The target is the probable nitrate reductase molybdenum cofactor assembly chaperone NarJ from Bacillus subtilis.

Target sequence: MNTTDRQITFSALSCLLSYPDEEWRAELPDWKALIQEIGNRQIREKLLHFFETSASYSPEALIEHYVYTFDFGKKTNMYVTYFNSGEQRERGIELLHLKNTYEQSGFLPTEKELPDYLPLMLEFAAAAEIEAARSVFEKYLSNVRELASRLEKNDSIYAELLHVLLAALENIGVRESVEGAVQA

Starting nanobody (VHH) binder, numbered sequentially: EVQLVESGGGLVQPGRSLTLSCAASGSTVSAYIMGWYRQAPGKQRELVAAIFRGLIRYADSVKGRFTISRDNAKNSIYLQMNSLRPEDTALYYCARYDPRDDEYAYWGQGTQVTVSS

Computed backbone of the complex, before any changes:
Amino acid sequence: MNTTDRQITFSALSCLLSYPDEEWRAELPDWKALIQEIGNRQIREKLLHFFETSASYSPEALIEHYVYTFDFGKKTNMYVTYFNSGEQRERGIELLHLKNTYEQSGFLPTEKELPDYLPLMLEFAAAAEIEAARSVFEKYLSNVRELASRLEKNDSIYAELLHVLLAALENIGVRESVEGAVQA
Amino acid sequence: EVQLVESGGGLVQPGRSLTLSCAASGSTVSAYIMGWYRQAPGKQRELVAAIFRGLIRYADSVKGRFTISRDNAKNSIYLQMNSLRPEDTALYYCARYDPRDDEYAYWGQGTQVTVSS
């Protein structure tokens, strides 16, 4: 996946996975135009299909679907470390490491969201050097796969976006991190 | 058709503040990386600050003194410049990046900031 395809794909995913308010809808024509420039046909077509699917919803119905899926959904949460069964201390360490990764690349997260908010991680992966983009997802590839699986089970329109994300991560060479790889 | 119009430059004394504005037309600012660049005489154009959705980037020389912000309703970005120094003297440009290439951008005409006694 070339740099242009990475930047457009991850930026579009960040936007499309965000809360679908009036600002979100106002951005759609720009995103649709940018997505047309993606060289990878399968990614481009899947992203464009999401526009068709979301357009079948009224604005209110789409917001209701989003909130039901990500705010009230069972184990379908935008914070990629949220469902780690590790200790509270371990999640705090992960959040700190993510924040440090952003800052080491010269980026400052706004105070709006925790560092493991998926749309924020996607913004970083679009804007940062490719090695930093890989590093932010290496430890969480299984969490992304689990979220995709849960969205499929719920017949959510957002499952398709998570499949695009998984394909994009594979194309940039993100591999599942194996802690203590010597012991794998 | 994308146009960026900067305003707010001027002559100020060291230690004072200025706010630069950049109004965009022809596209929304929220879908793109938006930034402020500056060019001092005899120097290359350099990044001052950039904003993309939930992430902000500052040059080291301006951290803690400058704040970039975005107002989507006005389709505009701003640069609040506090504690100005003579080395901040430059022509300041607003830029909208194309995600395809961060060297390919729409540029404004620039607004002059002069910090002098």

All structures and binding effects here are model predictions, and experiments might show otherwise.

The first mutant changes binder alanine 31 to leucine in CDR1, where the alanine rests against target Trp31. The predicted consequence for complex formation is a large gain. Leu31 keeps that contact and also reaches target Glu27 and Asp30, so the larger nonpolar side chain probably covers helix surface that a methyl group leaves exposed. This mutant becomes the parent sequence.

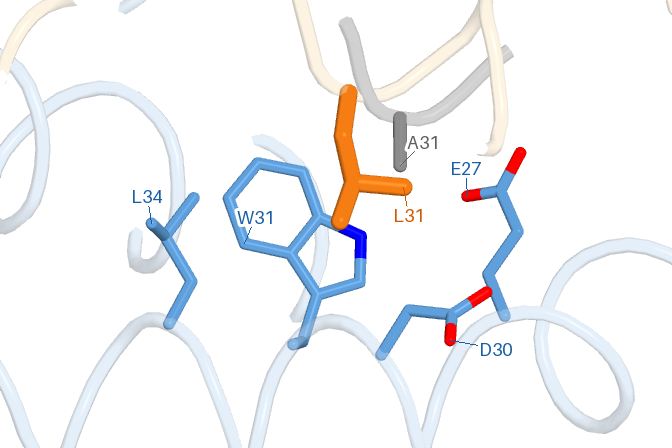
Alanine 31 to leucine, with the old side chain gray, the new one orange, and target Glu27, Asp30, Trp31 and Leu34 blue. Dashes in these pictures mark polar contacts in a single prediction; the description keeps to bonds found in a majority of the models.

In CDR3, proline 99 to glutamine replaces a ring that touches target Gln7 and Ile8, while its backbone hydrogen-bonds to target Thr4. Owing to this substitution, the modelled complex weakens, and proline is retained. Gln99 preserves the backbone bond and the Ile8 contact but leaves Gln7. A flexible polar residue may hold the loop against this helix less well.

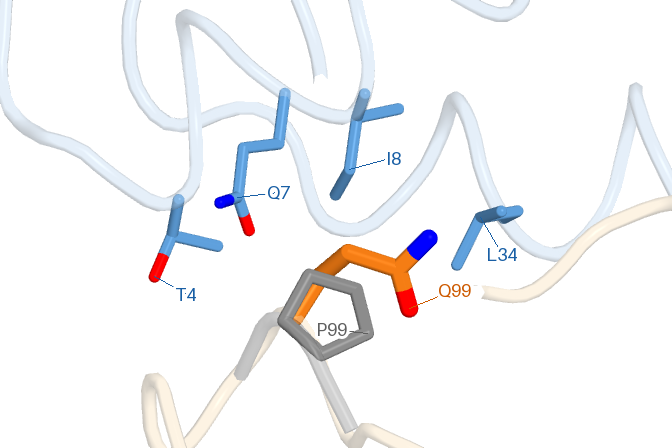
Proline 99 to glutamine, with target Thr4, Gln7, Ile8 and Leu34.

A CDR2 mutant combines glycine 54 to serine with arginine 57 to serine. The glycine backbone hydrogen-bonds to target Thr110 and Glu123; the arginine bonds to the backbone of target Ser105 and lies against Phe107. Upon both substitutions, the complex is predicted to form about as readily, and the parent sequence stands. Ser54 adds a bond to target Glu123 and Ser57 bonds to target Gly106, while binder Arg53 loses its salt bridge to Glu123. These changes may offset one another.

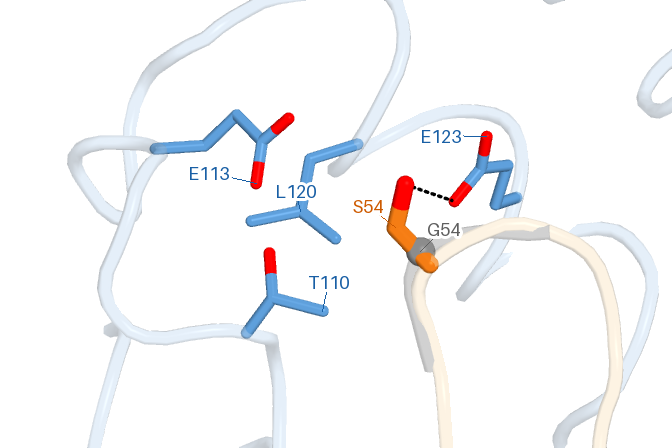
Glycine 54 to serine, with target Thr110, Glu113, Leu120 and Glu123.

Arginine 57 to serine is next made alone, shortening the side chain that meets target Ser105 and Phe107. The computed effect on complex formation is negligible, and the substitution is not kept. Ser57 still touches Phe107 and bonds to the backbone of target Gly106, apparently trading one hydrogen bond for a comparable one.

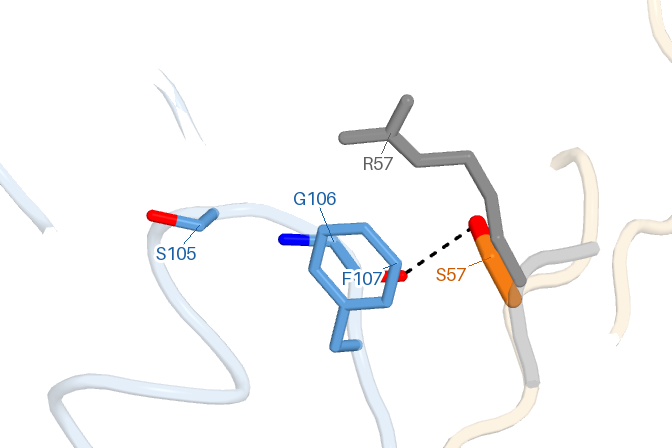
Arginine 57 to serine, with target Ser105, Gly106 and Phe107.

Glycine 54 to serine alone adds a side chain where the binder backbone bonds to target Thr110 and Glu123. With this substitution, the modelled complex stays about as stable, and glycine remains. The backbone bonds persist, and serine adds bonds to both residues and a contact with target Glu111. Such polar bonds may only repay the cost of displacing water.

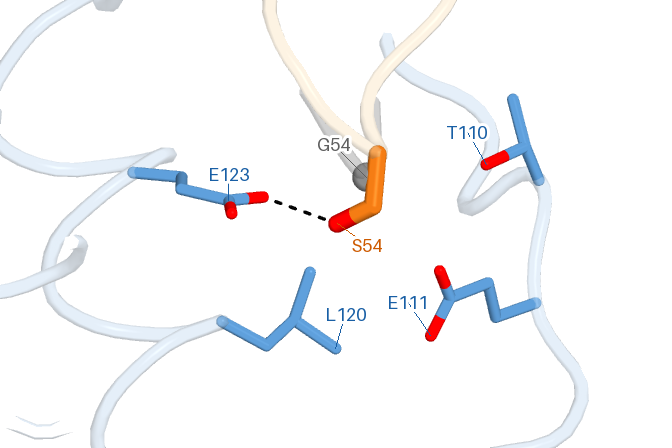
Glycine 54 to serine, with target Thr110, Glu111, Leu120 and Glu123.

Leucine 55 to asparagine in CDR2 is paired with arginine 100 to threonine in CDR3. The leucine sits among target Phe107, Pro109, Leu120, Glu123 and Phe124, and the arginine touches target Glu37. Upon these substitutions, the complex is predicted to form far less readily, and both are discarded. The binder can no longer be placed reliably, so its new contacts are unknown. A polar amide in a largely hydrophobic pocket is a plausible cause, although neither substitution is tested alone.

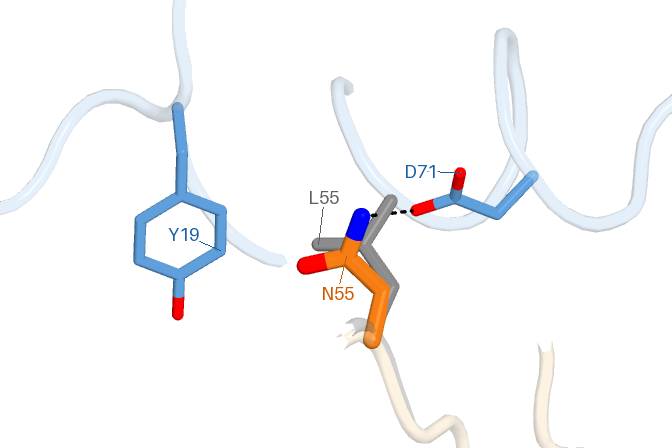
Leucine 55 to asparagine, with the parent binder superposed on the mutant pose and target Tyr19 and Asp71 drawn.

Another mutant joins isoleucine 56 to valine with arginine 57 to serine. The isoleucine pairs backbone to backbone with target Leu108, and the arginine contacts target Ser105 and Phe107. For complex formation, the predicted result is a slight gain. Val56 keeps the backbone bond and settles against target Leu108 and Thr110, whereas Ser57 only grazes target Gly106 and Phe107. Since Ser57 alone is neutral, the valine's fit against this loop probably contributes, alone or with the serine. Both enter the parent sequence.

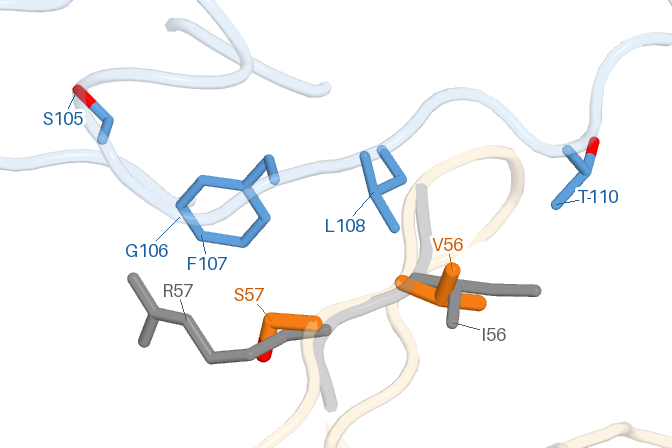
Isoleucine 56 to valine and arginine 57 to serine, with target Ser105, Gly106, Phe107, Leu108 and Thr110.

Proline 99 to glycine alters a residue that now touches target Gln7 and bonds to target Thr4. Owing to this substitution, the complex is expected to weaken slightly, so proline stays. Gly99 loses the bond and hardly reaches Gln7, perhaps because the loop is looser without the ring.

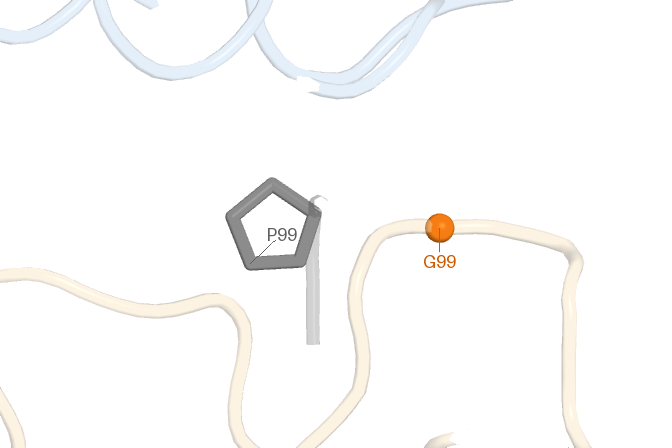
Proline 99 to glycine, with the parent binder superposed on the mutant pose and no target residue near enough to draw.

Glycine 54 to serine is now made alongside Val56 and Ser57, with the glycine still bonded to target Thr110 and Glu123. Upon substitution, the modelled complex forms about as readily, and the parent sequence is unchanged. Serine again adds hydrogen bonds, but binder Arg53 loses its salt bridge to Glu123, suggesting that polar contacts are redistributed without net benefit.

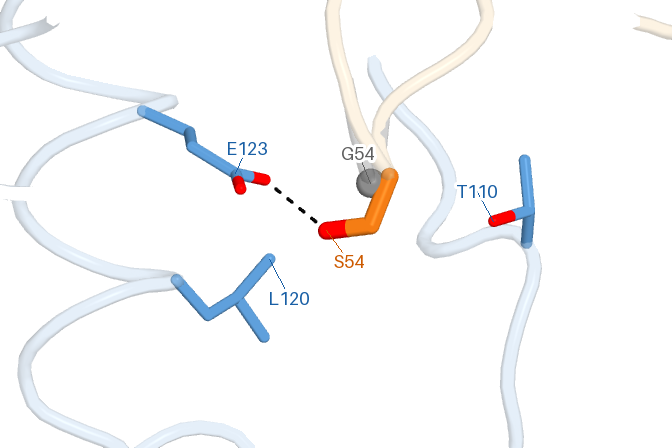
Glycine 54 to serine, with target Thr110, Leu120 and Glu123.

Leucine 31 to alanine restores the starting residue where leucine spans target Glu27, Asp30, Trp31 and Leu34. The computed consequence for complex formation is a large loss, and leucine is kept. Ala31 reaches only Glu27 and Trp31, which supports the inference that this helix face needs more nonpolar bulk.

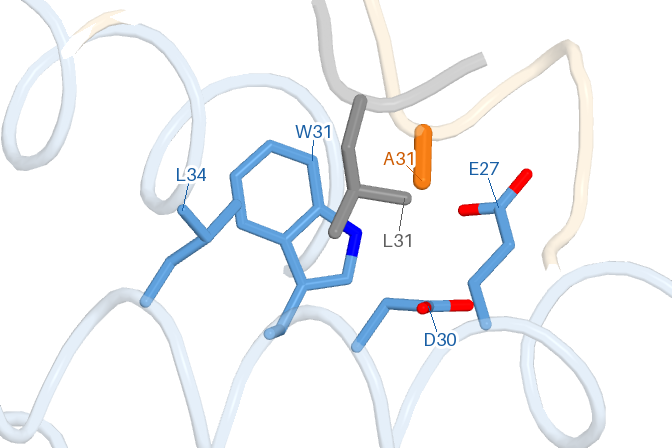
Leucine 31 to alanine, with target Glu27, Asp30, Trp31 and Leu34.

Leucine 31 to serine, on that same patch, is combined with serine 57 to arginine, where the serine skims target Gly106 and Phe107. Owing to the pair, the predicted complex weakens, and neither is adopted. Ser31 touches only target Glu27, while Arg57 recovers its contacts with target Ser105 and Phe107. Because exchanging arginine and serine at 57 matters little alone, lost packing at 31 is the likelier cause.

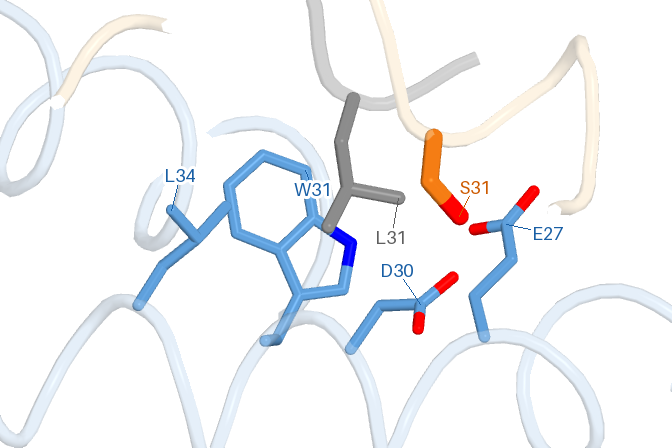
Leucine 31 to serine, with target Glu27, Asp30, Trp31 and Leu34.

In CDR2, phenylalanine 52 to serine replaces a ring lying against target Ser11, Glu123, Ala126 and Ala127. Upon this substitution, the complex is expected to form far less readily, and phenylalanine remains. Ser52 hydrogen-bonds to Glu123 but leaves the other residues, and binder Arg53 loses its salt bridge. The ring probably bridges two target helices in a way that a hydroxyl cannot.

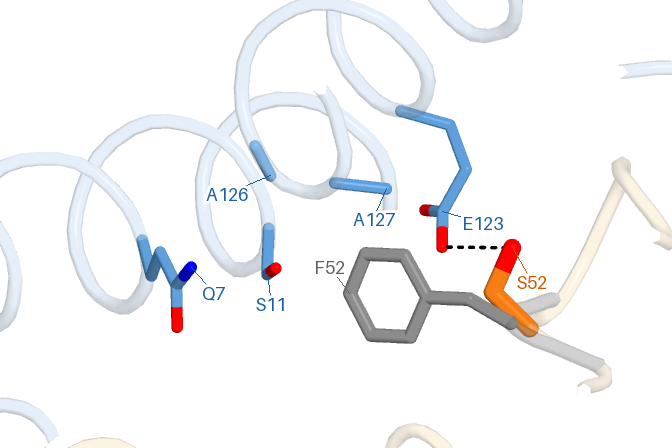
Phenylalanine 52 to serine, with target Gln7, Ser11, Glu123, Ala126 and Ala127.

Serine 30 to tyrosine in CDR1 accompanies proline 99 to methionine. The serine hydrogen-bonds to target Glu27, and the proline meets target Thr4 and Gln7. The predicted effect on complex formation is a large loss, and the parent sequence stands. Met99 keeps the proline's contacts, while Tyr30 lies against Glu27 and bonds to target Asp30 instead. Binder Thr28 loses its side-chain bond to Asp30, and binder Arg53 its salt bridge. Crowding at 30 or flexibility at 99 could be responsible, but the two are not separated.

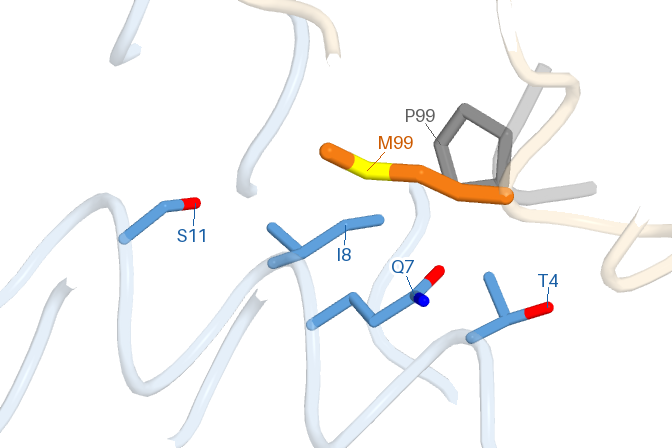
Proline 99 to methionine, with target Thr4, Gln7, Ile8 and Ser11.

Tyrosine 97 to threonine shortens a CDR3 side chain that leans on target Gln7. With this substitution, the modelled complex holds about as before, and tyrosine is retained. Thr97 has no persistent target contact, but binder Asp102 gains a hydrogen bond to Gln7, which may compensate.

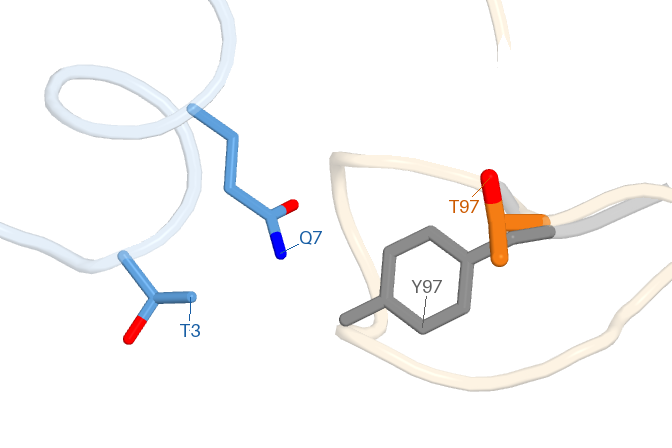
Tyrosine 97 to threonine, with target Thr3 and Gln7.

Aspartate 101 to phenylalanine changes a CDR3 residue that has no lasting contact with the target. Upon substitution, the complex is predicted to form slightly more readily. Phe101 makes no lasting contact either, and the small shifts elsewhere do not explain the gain. It joins the parent sequence.

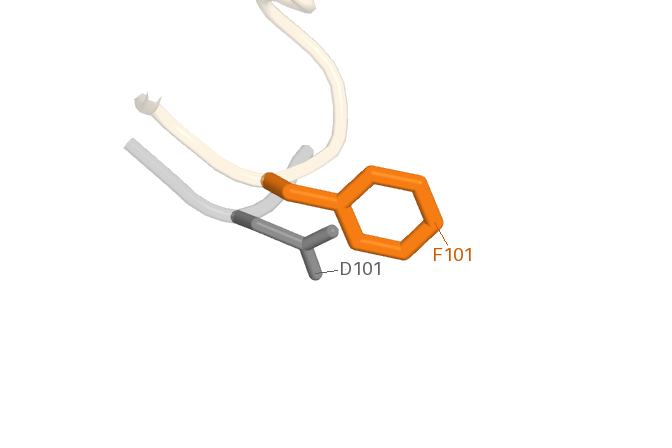
Aspartate 101 to phenylalanine, with no target residue near enough to draw.

Leucine 31 to valine shortens the side chain lying on target Glu27, Asp30 and Trp31. The computed consequence for complex formation is essentially no difference, and leucine stays. Val31 touches the same residues, suggesting that a branched nonpolar side chain of either size suffices.

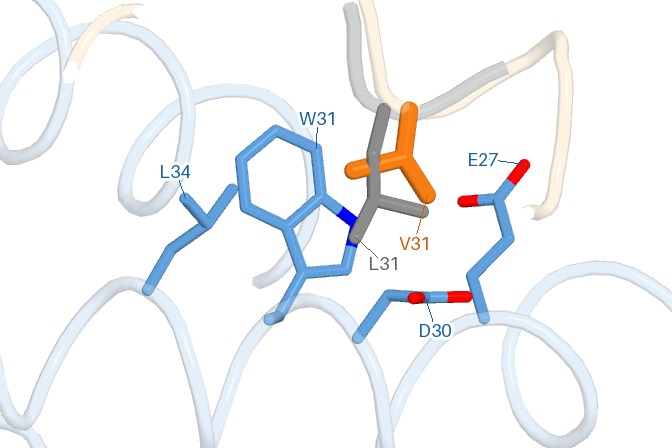
Leucine 31 to valine, with target Glu27, Asp30, Trp31 and Leu34.

The best design overall carries alanine 31 to leucine, isoleucine 56 to valine, arginine 57 to serine and aspartate 101 to phenylalanine. It is predicted to bind far better than the starting nanobody, with a confidently modelled interface.

Final sequence: EVQLVESGGGLVQPGRSLTLSCAASGSTVSLYIMGWYRQAPGKQRELVAAIFRGLVSYADSVKGRFTISRDNAKNSIYLQMNSLRPEDTALYYCARYDPRFDEYAYWGQGTQVTVSS

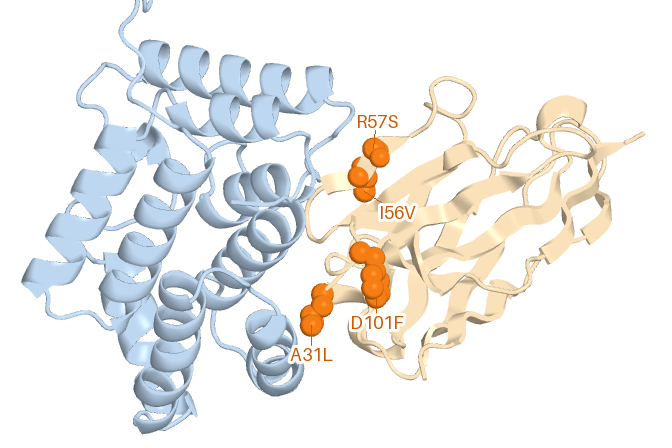
The whole final complex, with the target pale blue, the binder pale orange and the side chains that differ from the start as orange spheres.

The predictions favor a binder anchored by nonpolar side chains in CDR1 and CDR2. Position 31 is best served by leucine or valine against the target helix bearing Trp31, and position 52 by phenylalanine beside target Ser11 and Glu123. Binder Leu55 appears to suit the pocket lined by target Phe107, Leu120 and Phe124, although that evidence comes from a double mutant. Around these anchors, the backbones of binder residues 54 and 56 pair with target Thr110 and Leu108, binder Arg53 forms a salt bridge with target Glu123, and binder Ser30 bonds to target Glu27. Proline is preferred over glutamine or glycine at 99, and Val56 with Ser57, as well as Phe101, brings a small predicted gain.

Serine at 54 or 57 and threonine at 97 are tolerated, but extra hydrogen bonds at 54 bring no computed advantage. The predictions disfavor alanine and probably serine at 31, serine at 52, and the pairs Asn55 with Thr100 and Tyr30 with Met99.